The target is a transcriptional repressor from Actinomycetota.

Target sequence: MALEQKMSEELHLLASRRLRAAGMRYSKSRKAIVEVLAMAGRPLTLDEVLAFEADNDLAQSSVYRNATELVEAGVVKRLASGNDHNRFELDDSIIGHHHHFVCLICGNIEDFEVPEYFEKEILEIEADLAKKGFLVEGHTLDLQGRCHKCS

Starting binder: QVSKETRMKNFQLLRRALRKLGRQGLPPKLMKKMFKKVMKLISSLDTKSFKKFLKKTTKKQEKLIKKLKKAKQ

This is the structural model for those sequences.
Amino acid sequence: MALEQKMSEELHLLASRRLRAAGMRYSKSRKAIVEVLAMAGRPLTLDEVLAFEADNDLAQSSVYRNATELVEAGVVKRLASGNDHNRFELDDSIIGHHHHFVCLICGNIEDFEVPEYFEKEILEIEADLAKKGFLVEGHTLDLQGRCHKCS
Amino acid sequence: QVSKETRMKNFQLLRRALRKLGRQGLPPKLMKKMFKKVMKLISSLDTKSFKKFLKKTTKKQEKLIKKLKKAKQ
Repeated sequence: MALEQKMSEELHLLASRRLRAAGMRYSKSRKAIVEVLAMAGRPLTLDEVLAFEADNDLAQSSVYRNATELVEAGVVKRLASGNDHNRFELDDSIIGHHHHFVCLICGNIEDFEVPEYFEKEILEIEADLAKKGFLVEGHTLDLQGRCHKCS
Repeated sequence: QVSKETRMKNFQLLRRALRKLGRQGLPPKLMKKMFKKVMKLISSLDTKSFKKFLKKTTKKQEKLIKKLKKAKQ
């Protein structure tokens, strides 16, 4: 019993610690949001989070606040989209480094990965900037275009 | 007891599998059940072993999707 729950507890223990460090509680609603984002495999709008489990008790009026506080605590990342709806996913420190394709027509965001040699080239660029006195705190690579449904 | 990097690679593999199954119509209740089952192993298996387990589990879910679609006919 204890062993079989260990990894689910690890996700929620990490989220709980980050919220506590920010002076916030890890409520049932925030736990539900974290679980939906972990299962989705792609960034979601808040409407998609609400619709993911039709029988959940997530209140539409509070989901924005809960998502915002999860972002402030560093558990969730907010992604700007070309249409008025932000998308949300778990932070890179939880799900790992990845990149996004943004459909300019429908606004959907999909994950993609680049070959490891590409990431190594980016690290070399970051190192060269560091020699010039820059403090590099990360990178993003987003591709934009039309997804398979909009092309 | 695997490295943080291995755990994150395993998590990314799980996310891709769940995205694929979701597009194929796996109901959210079954996605949640698979997620909880597979998450137990992302920190305990090397990536090779994790891929094998995930592939078997994904195949089982794909068979369930086909059964659910036939029942809806």

Every structure here is modelled, so each effect on binding is a prediction rather than a measurement.

Problem: What does R19Y do in the binder's first helix?

Solution: The swap is predicted to be neutral. R19 lies against target G41, and tyrosine keeps that contact, reaches R42 and hydrogen bonds to E110. Meanwhile, binder R23 loses its salt bridge to the same glutamate, so gain and loss may cancel. The starting binder remains the working design.

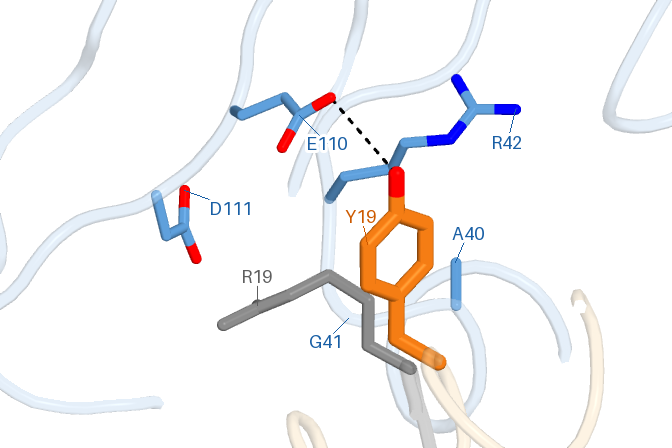
R19Y near target G41, R42 and E110, with the old side chain gray, the new one orange and target residues blue. Only one of the repeated predictions is pictured each time, with dashes for its possible hydrogen bonds; some don't hold up in repeat predictions, and the text doesn't count them.

Problem: Does R7K, earlier in the same helix, change anything?

Solution: The model sees little difference. Arginine only grazes target E10, whereas lysine forms a salt bridge with it, and binder M8 moves from target S93 toward I94 and I95. An exposed ion pair competes with water, which may be why it adds so little. The swap is not kept.

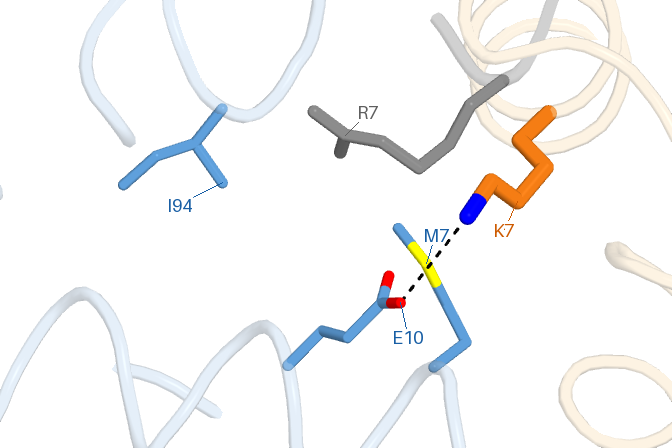
R7K with target M7, E10 and I94.

Problem: How does L18I/F35L/K40Y, spread over the first two helices, fare?

Solution: This mutant is predicted to be strongly deleterious, and it has no reliable placement on the target. In the working design, binder L18 and F35 both rest on target M39, F35 also covers A38, and K40 touches E4. Reshaping both hydrophobic side chains may spoil the fit around that methionine, though no swap is tested alone.

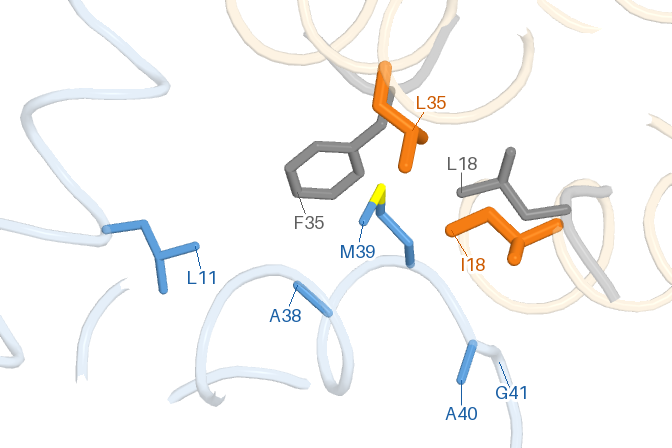
F35L and L18I laid onto the earlier pose, near target A38 and M39.

Problem: What follows from M8H/R15K in the first helix?

Solution: The binder is far less likely to bind, by the model, which cannot settle on a pose. Binder M8 normally meets target S93 and G96, while R15 lies along G41 and I95 and pairs with D111. Histidine is more polar than methionine, and lysine lacks arginine's flat, hydrogen-bonding head. Either change could be responsible.

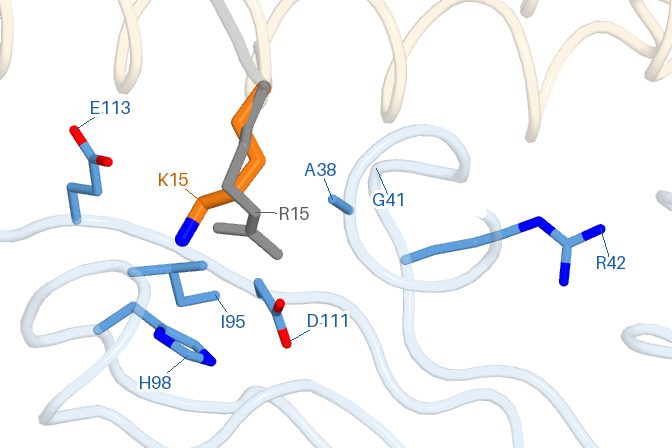
R15K among target G41, I95 and D111.

Problem: What is the effect of F11E/K40L?

Solution: Predicted binding diminishes sharply, and the docking becomes uncertain. Binder F11, in the first helix, fills a hydrophobic patch made of target A38, L90, I94 and I95, while K40 touches only E4. Burying a carboxylate among nonpolar side chains is costly, which makes F11E the likelier cause.

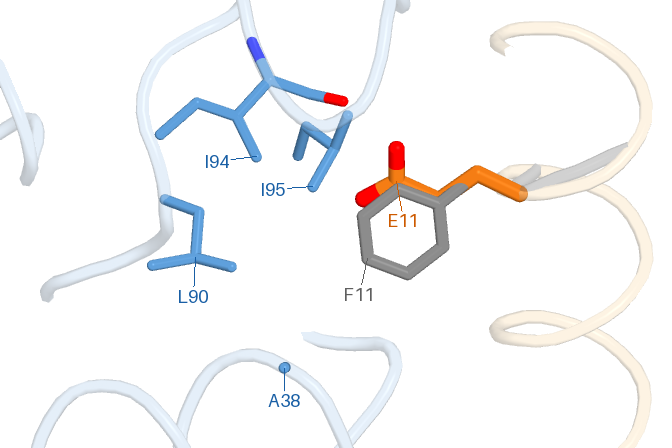
F11E laid onto the earlier pose, with target A38, L90, I94 and I95.

Problem: How does the neighboring position respond to Q12I?

Solution: The swap is predicted to be deleterious, with no trustworthy pose. Binder Q12 hydrogen bonds to the backbone of target H97. An isoleucine side chain cannot do so, and its branched, nonpolar shape probably suits the exposed backbone of this loop poorly.

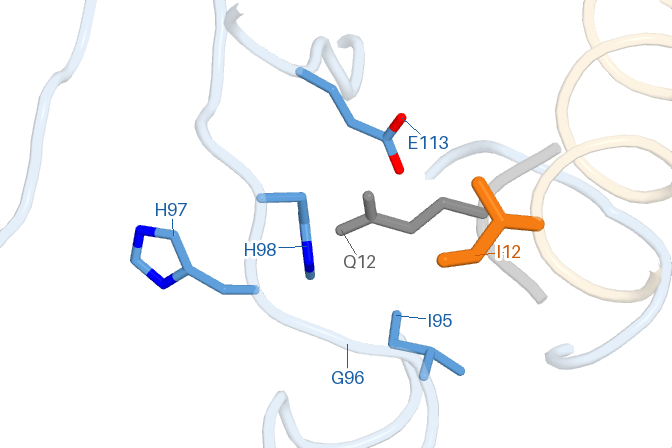
Q12I beside target I95, G96 and H97.

Problem: What happens when first-helix arginines change together in R15K/R16E/R19K?

Solution: The modelled interface deteriorates badly, leaving the binder's position unresolved. Beforehand, binder R15 and R16 form salt bridges with target D111 and E113, and R19 touches G41. R16E puts a negative charge opposite this acidic stretch, a plausible source of repulsion, but the lysines may contribute too.

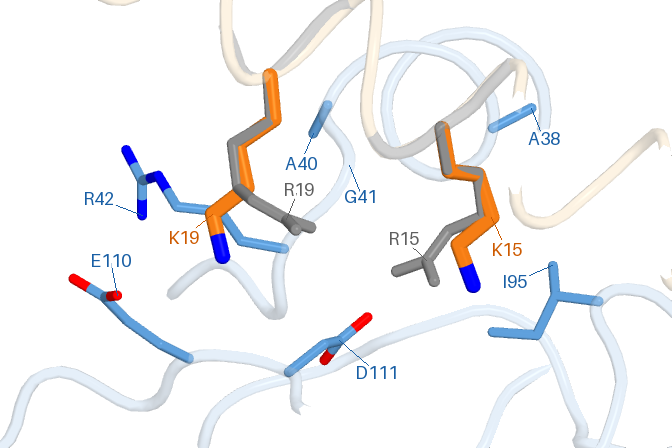
R15K and R19K laid onto the earlier pose, near target G41, I95 and D111.

Problem: What does M8Y/K32N do?

Solution: It is predicted to diminish binding greatly, and no dependable complex emerges. Binder K32, in the second helix, leans on target M39 and pairs with E35 and E53, whereas asparagine is short and uncharged. Tyrosine may also be too bulky for the place M8 occupies beside target S93 and G96. The two effects cannot be separated.

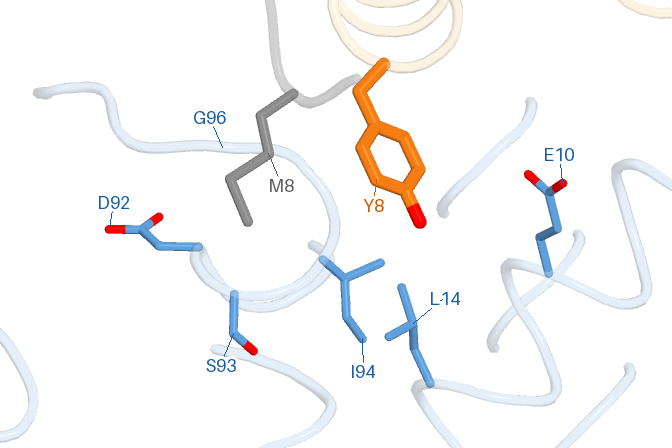
M8Y near target S93, I94 and G96.

Problem: How does R23Q/K40L compare with the working design?

Solution: The pair is predicted to be beneficial. Binder L40 retains the contact with target E4 and adds M7, a natural hydrophobic partner. Q23 gives up the salt bridge to target E110, but binder R19 takes it over, despite lying near the like charge of target R42. Either swap may drive the gain, and both enter the working design. Leucine's tolerance here also points to F11E as the trouble in F11E/K40L.

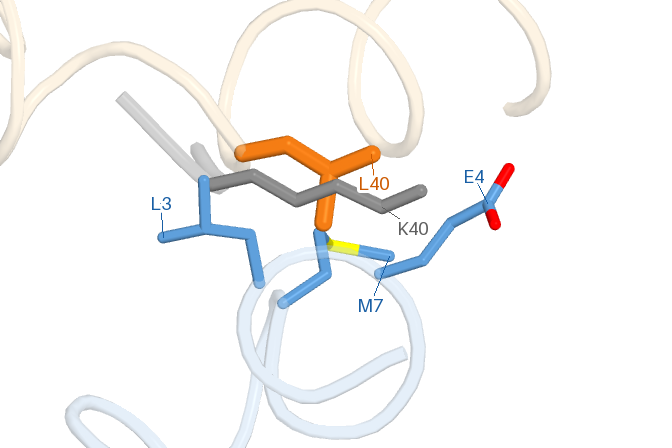
K40L with target L3, E4 and M7.

Problem: What comes of F35W/L40K/I42G, all in the second helix?

Solution: The modelled interface deteriorates. Binder W35 still covers target A38 and M39, but K40 loses leucine's hold on E4 and M7, and position 42 has no lasting contact before or after. The binder shifts, with M8 and F11 leaving target I94 and Q12 losing its bond to H97. The larger ring or the restored lysine could be responsible, and the mutant is set aside.

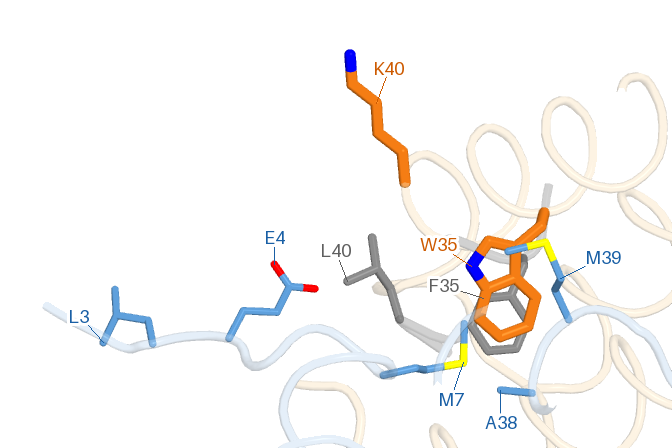
F35W and L40K near target E4, M7, A38 and M39.

Problem: Does K9S/Q12K/K29L alter the prediction?

Solution: The combination is predicted to be neutral and is not carried forward. Binder positions 9 and 29 stay clear of the target. K12 trades glutamine's bonds to the backbone of target I95 and H97 for contact with G96 and a salt bridge to E113, while binder L40 slips off target M7. Set beside Q12I, this suggests that a long, polar side chain matters more at position 12 than any particular hydrogen bond.

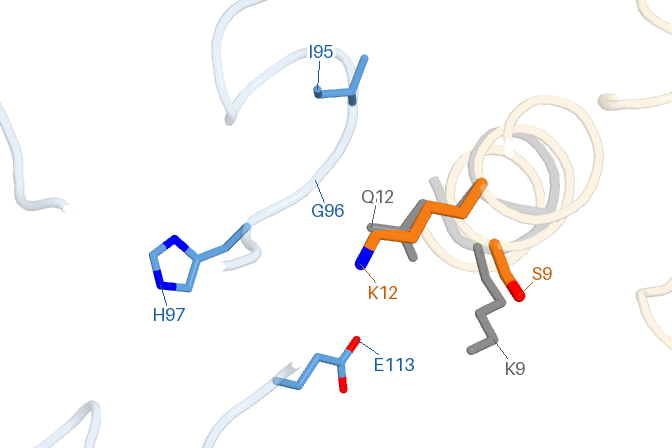
Q12K and K9S with target I95, G96, H97 and E113.

Problem: What does R15H do by itself?

Solution: It is predicted to boost binding. Histidine keeps arginine's hydrogen bond to the backbone of target A38 and its packing against A38 and I95, but gives up L37, G41 and the D111 salt bridge. The binder repositions: F11 leaves target I94 and I95 for M7, and Q12 bonds to the backbone of I94. A compact ring may seat the helix better, although the contacts alone do not explain the gain. H15 joins the working design.

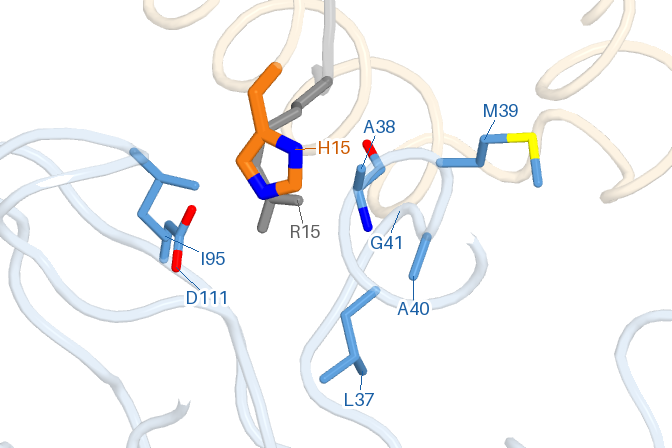
R15H with target L37, A38, G41, I95 and D111.

Problem: What about I42G alone, in the second helix?

Solution: The mutant is more likely to bind, by the model, and becomes the working design. In the current pose, binder I42 touches target M7, and glycine removes that contact. Binder R7 now lies against target K6 and M7, and binder M8 reaches E10, while F11 leaves M7. Glycine usually destabilizes helices, but the room it frees may let the target's N-terminal helix settle against the binder. Its earlier appearance involved other swaps and a different pose.

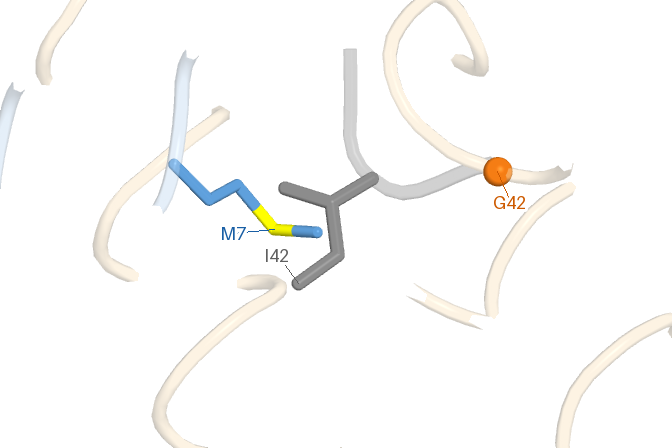
I42G beside target M7.

Problem: How is Q23L received in the first helix?

Solution: It is predicted to be strongly deleterious. Binder Q23 by now lies against target E110 and hydrogen bonds to the backbone of D111, whereas leucine merely brushes G41. Binder R19 also leaves target R42 and P43, bonding to H98 instead. A bulky nonpolar group may sit poorly at this acidic edge. The working design keeps glutamine.

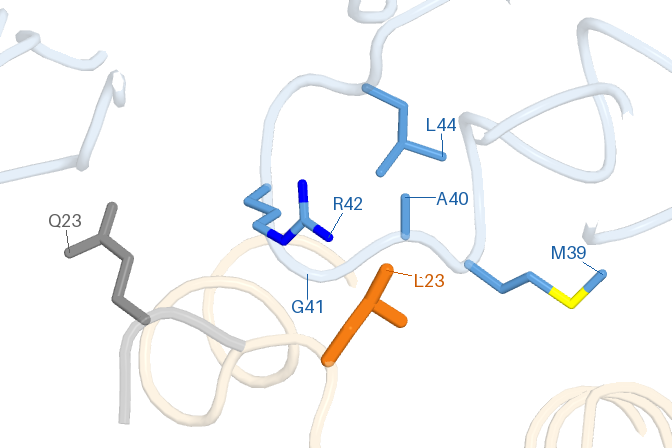
Q23L near target G41 and R42, with the old binder laid onto the new pose.

Problem: What do the aromatic rings of L18Y/K32Y do around target M39?

Solution: They make the binder much less likely to bind, by the model. Binder Y18 holds onto target M39 and adds G41. Y32 also keeps M39, but loses lysine's salt bridge to E53 and its packing and backbone bond with F52. Binder F50 leaves target M7 as well. The missing lysine is a reasonable suspect, as with K32N, though neither swap at 32 is isolated.

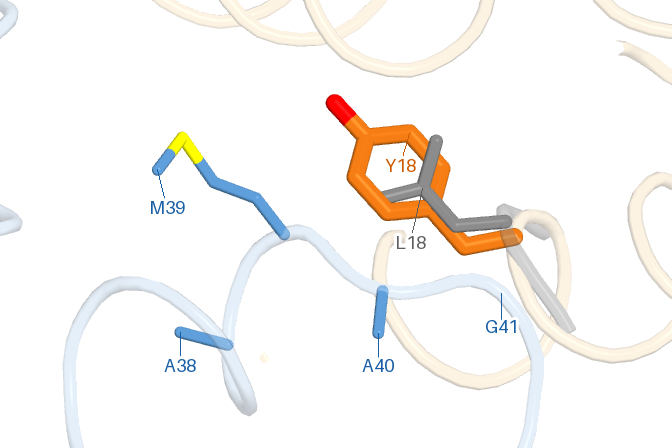
L18Y near target A38, M39 and G41.

Problem: How does H15Y/R16K fare in the first helix?

Solution: Predicted binding diminishes. Binder K16 forms a salt bridge with target E113, which arginine hardly reaches. Y15 contacts target A38, G41 and I95 but lacks histidine's bond to the A38 backbone, and binder L18 and R19 lose their contacts with target M39, R42 and P43. The larger ring may displace the helix, though R16K could play a part. Neither swap is kept.

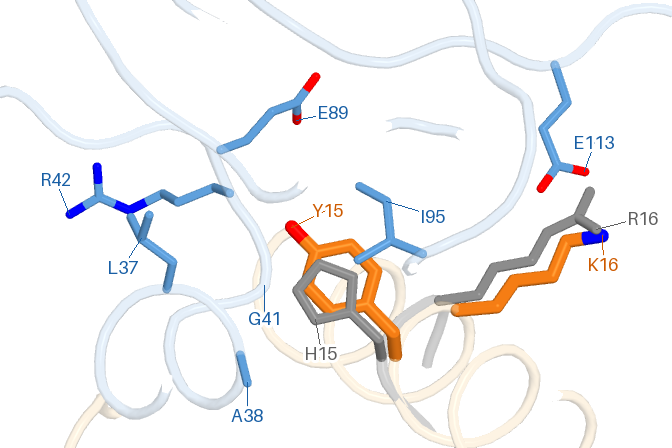
H15Y and R16K with target A38, G41, I95 and E113.

Problem: What is the result of R7L/G22N/Q23A, near both ends of the first helix?

Solution: The modelled interface improves, and all three swaps are kept. Binder L7 replaces a salt bridge to target E10 with packing against it, while still touching K6 and M7. N22 reaches target G41 and R42, where glycine offered little. Binder F11 regains target M7 and I94, though L18 leaves M39 and R19 leaves R42 and P43. A23 makes no lasting contact, so the lost glutamine bond is unlikely to be the whole explanation for Q23L. No single swap can be credited.

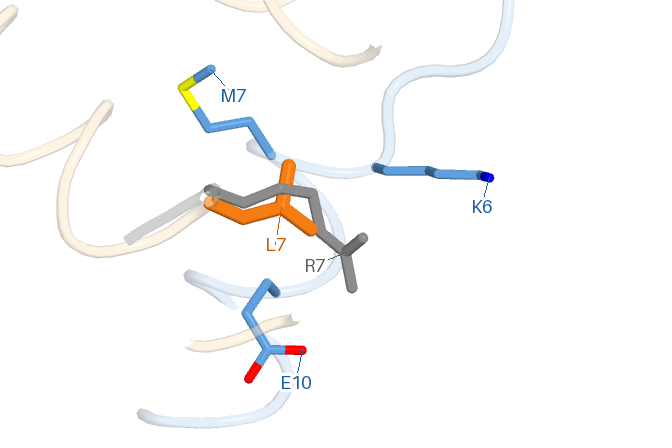
R7L with target K6, M7 and E10.

This mutant is the best design overall, with a confidently modelled interface, and is predicted to be far more likely to bind than the starting binder. Relative to the start, it carries R7L/R15H/G22N/R23A/K40L/I42G.

Final binder: QVSKETLMKNFQLLHRALRKLNAQGLPPKLMKKMFKKVMLLGSSLDTKSFKKFLKKTTKKQEKLIKKLKKAKQ

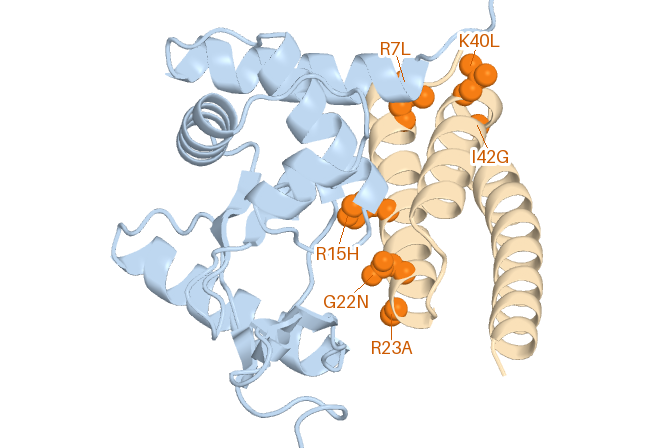
The whole final complex, with the target pale blue, the binder pale orange and side chains that differ from the start as orange spheres.

The predictions favor a hydrophobic center: binder F11 against target M7, L11, A38, L90, I94 and I95, with binder F35 over target A38 and M39. Polar side chains border it. Binder position 12 suits glutamine or lysine beside the target loop around G96, and position 15 suits histidine, bonded to the backbone of target A38. Binder K32 reaches target F52 and E53, R19 pairs with D111, and N22 meets G41 and R42. Along the target's N-terminal stretch, the model favors mostly nonpolar packing from binder L7, M8, M39, L40 and F50, with glycine leaving room at 42.

The clearest things to avoid in the binder are isoleucine at 12, leucine at 23 and, very probably, a charge at 11. Combined swaps also caution against acid at 16, lysine or tyrosine at 15, and replacing M8, L18, K32 or F35. An added salt bridge is not enough on its own, and the predictions appear to reward close fit to this target more than extra charge pairs.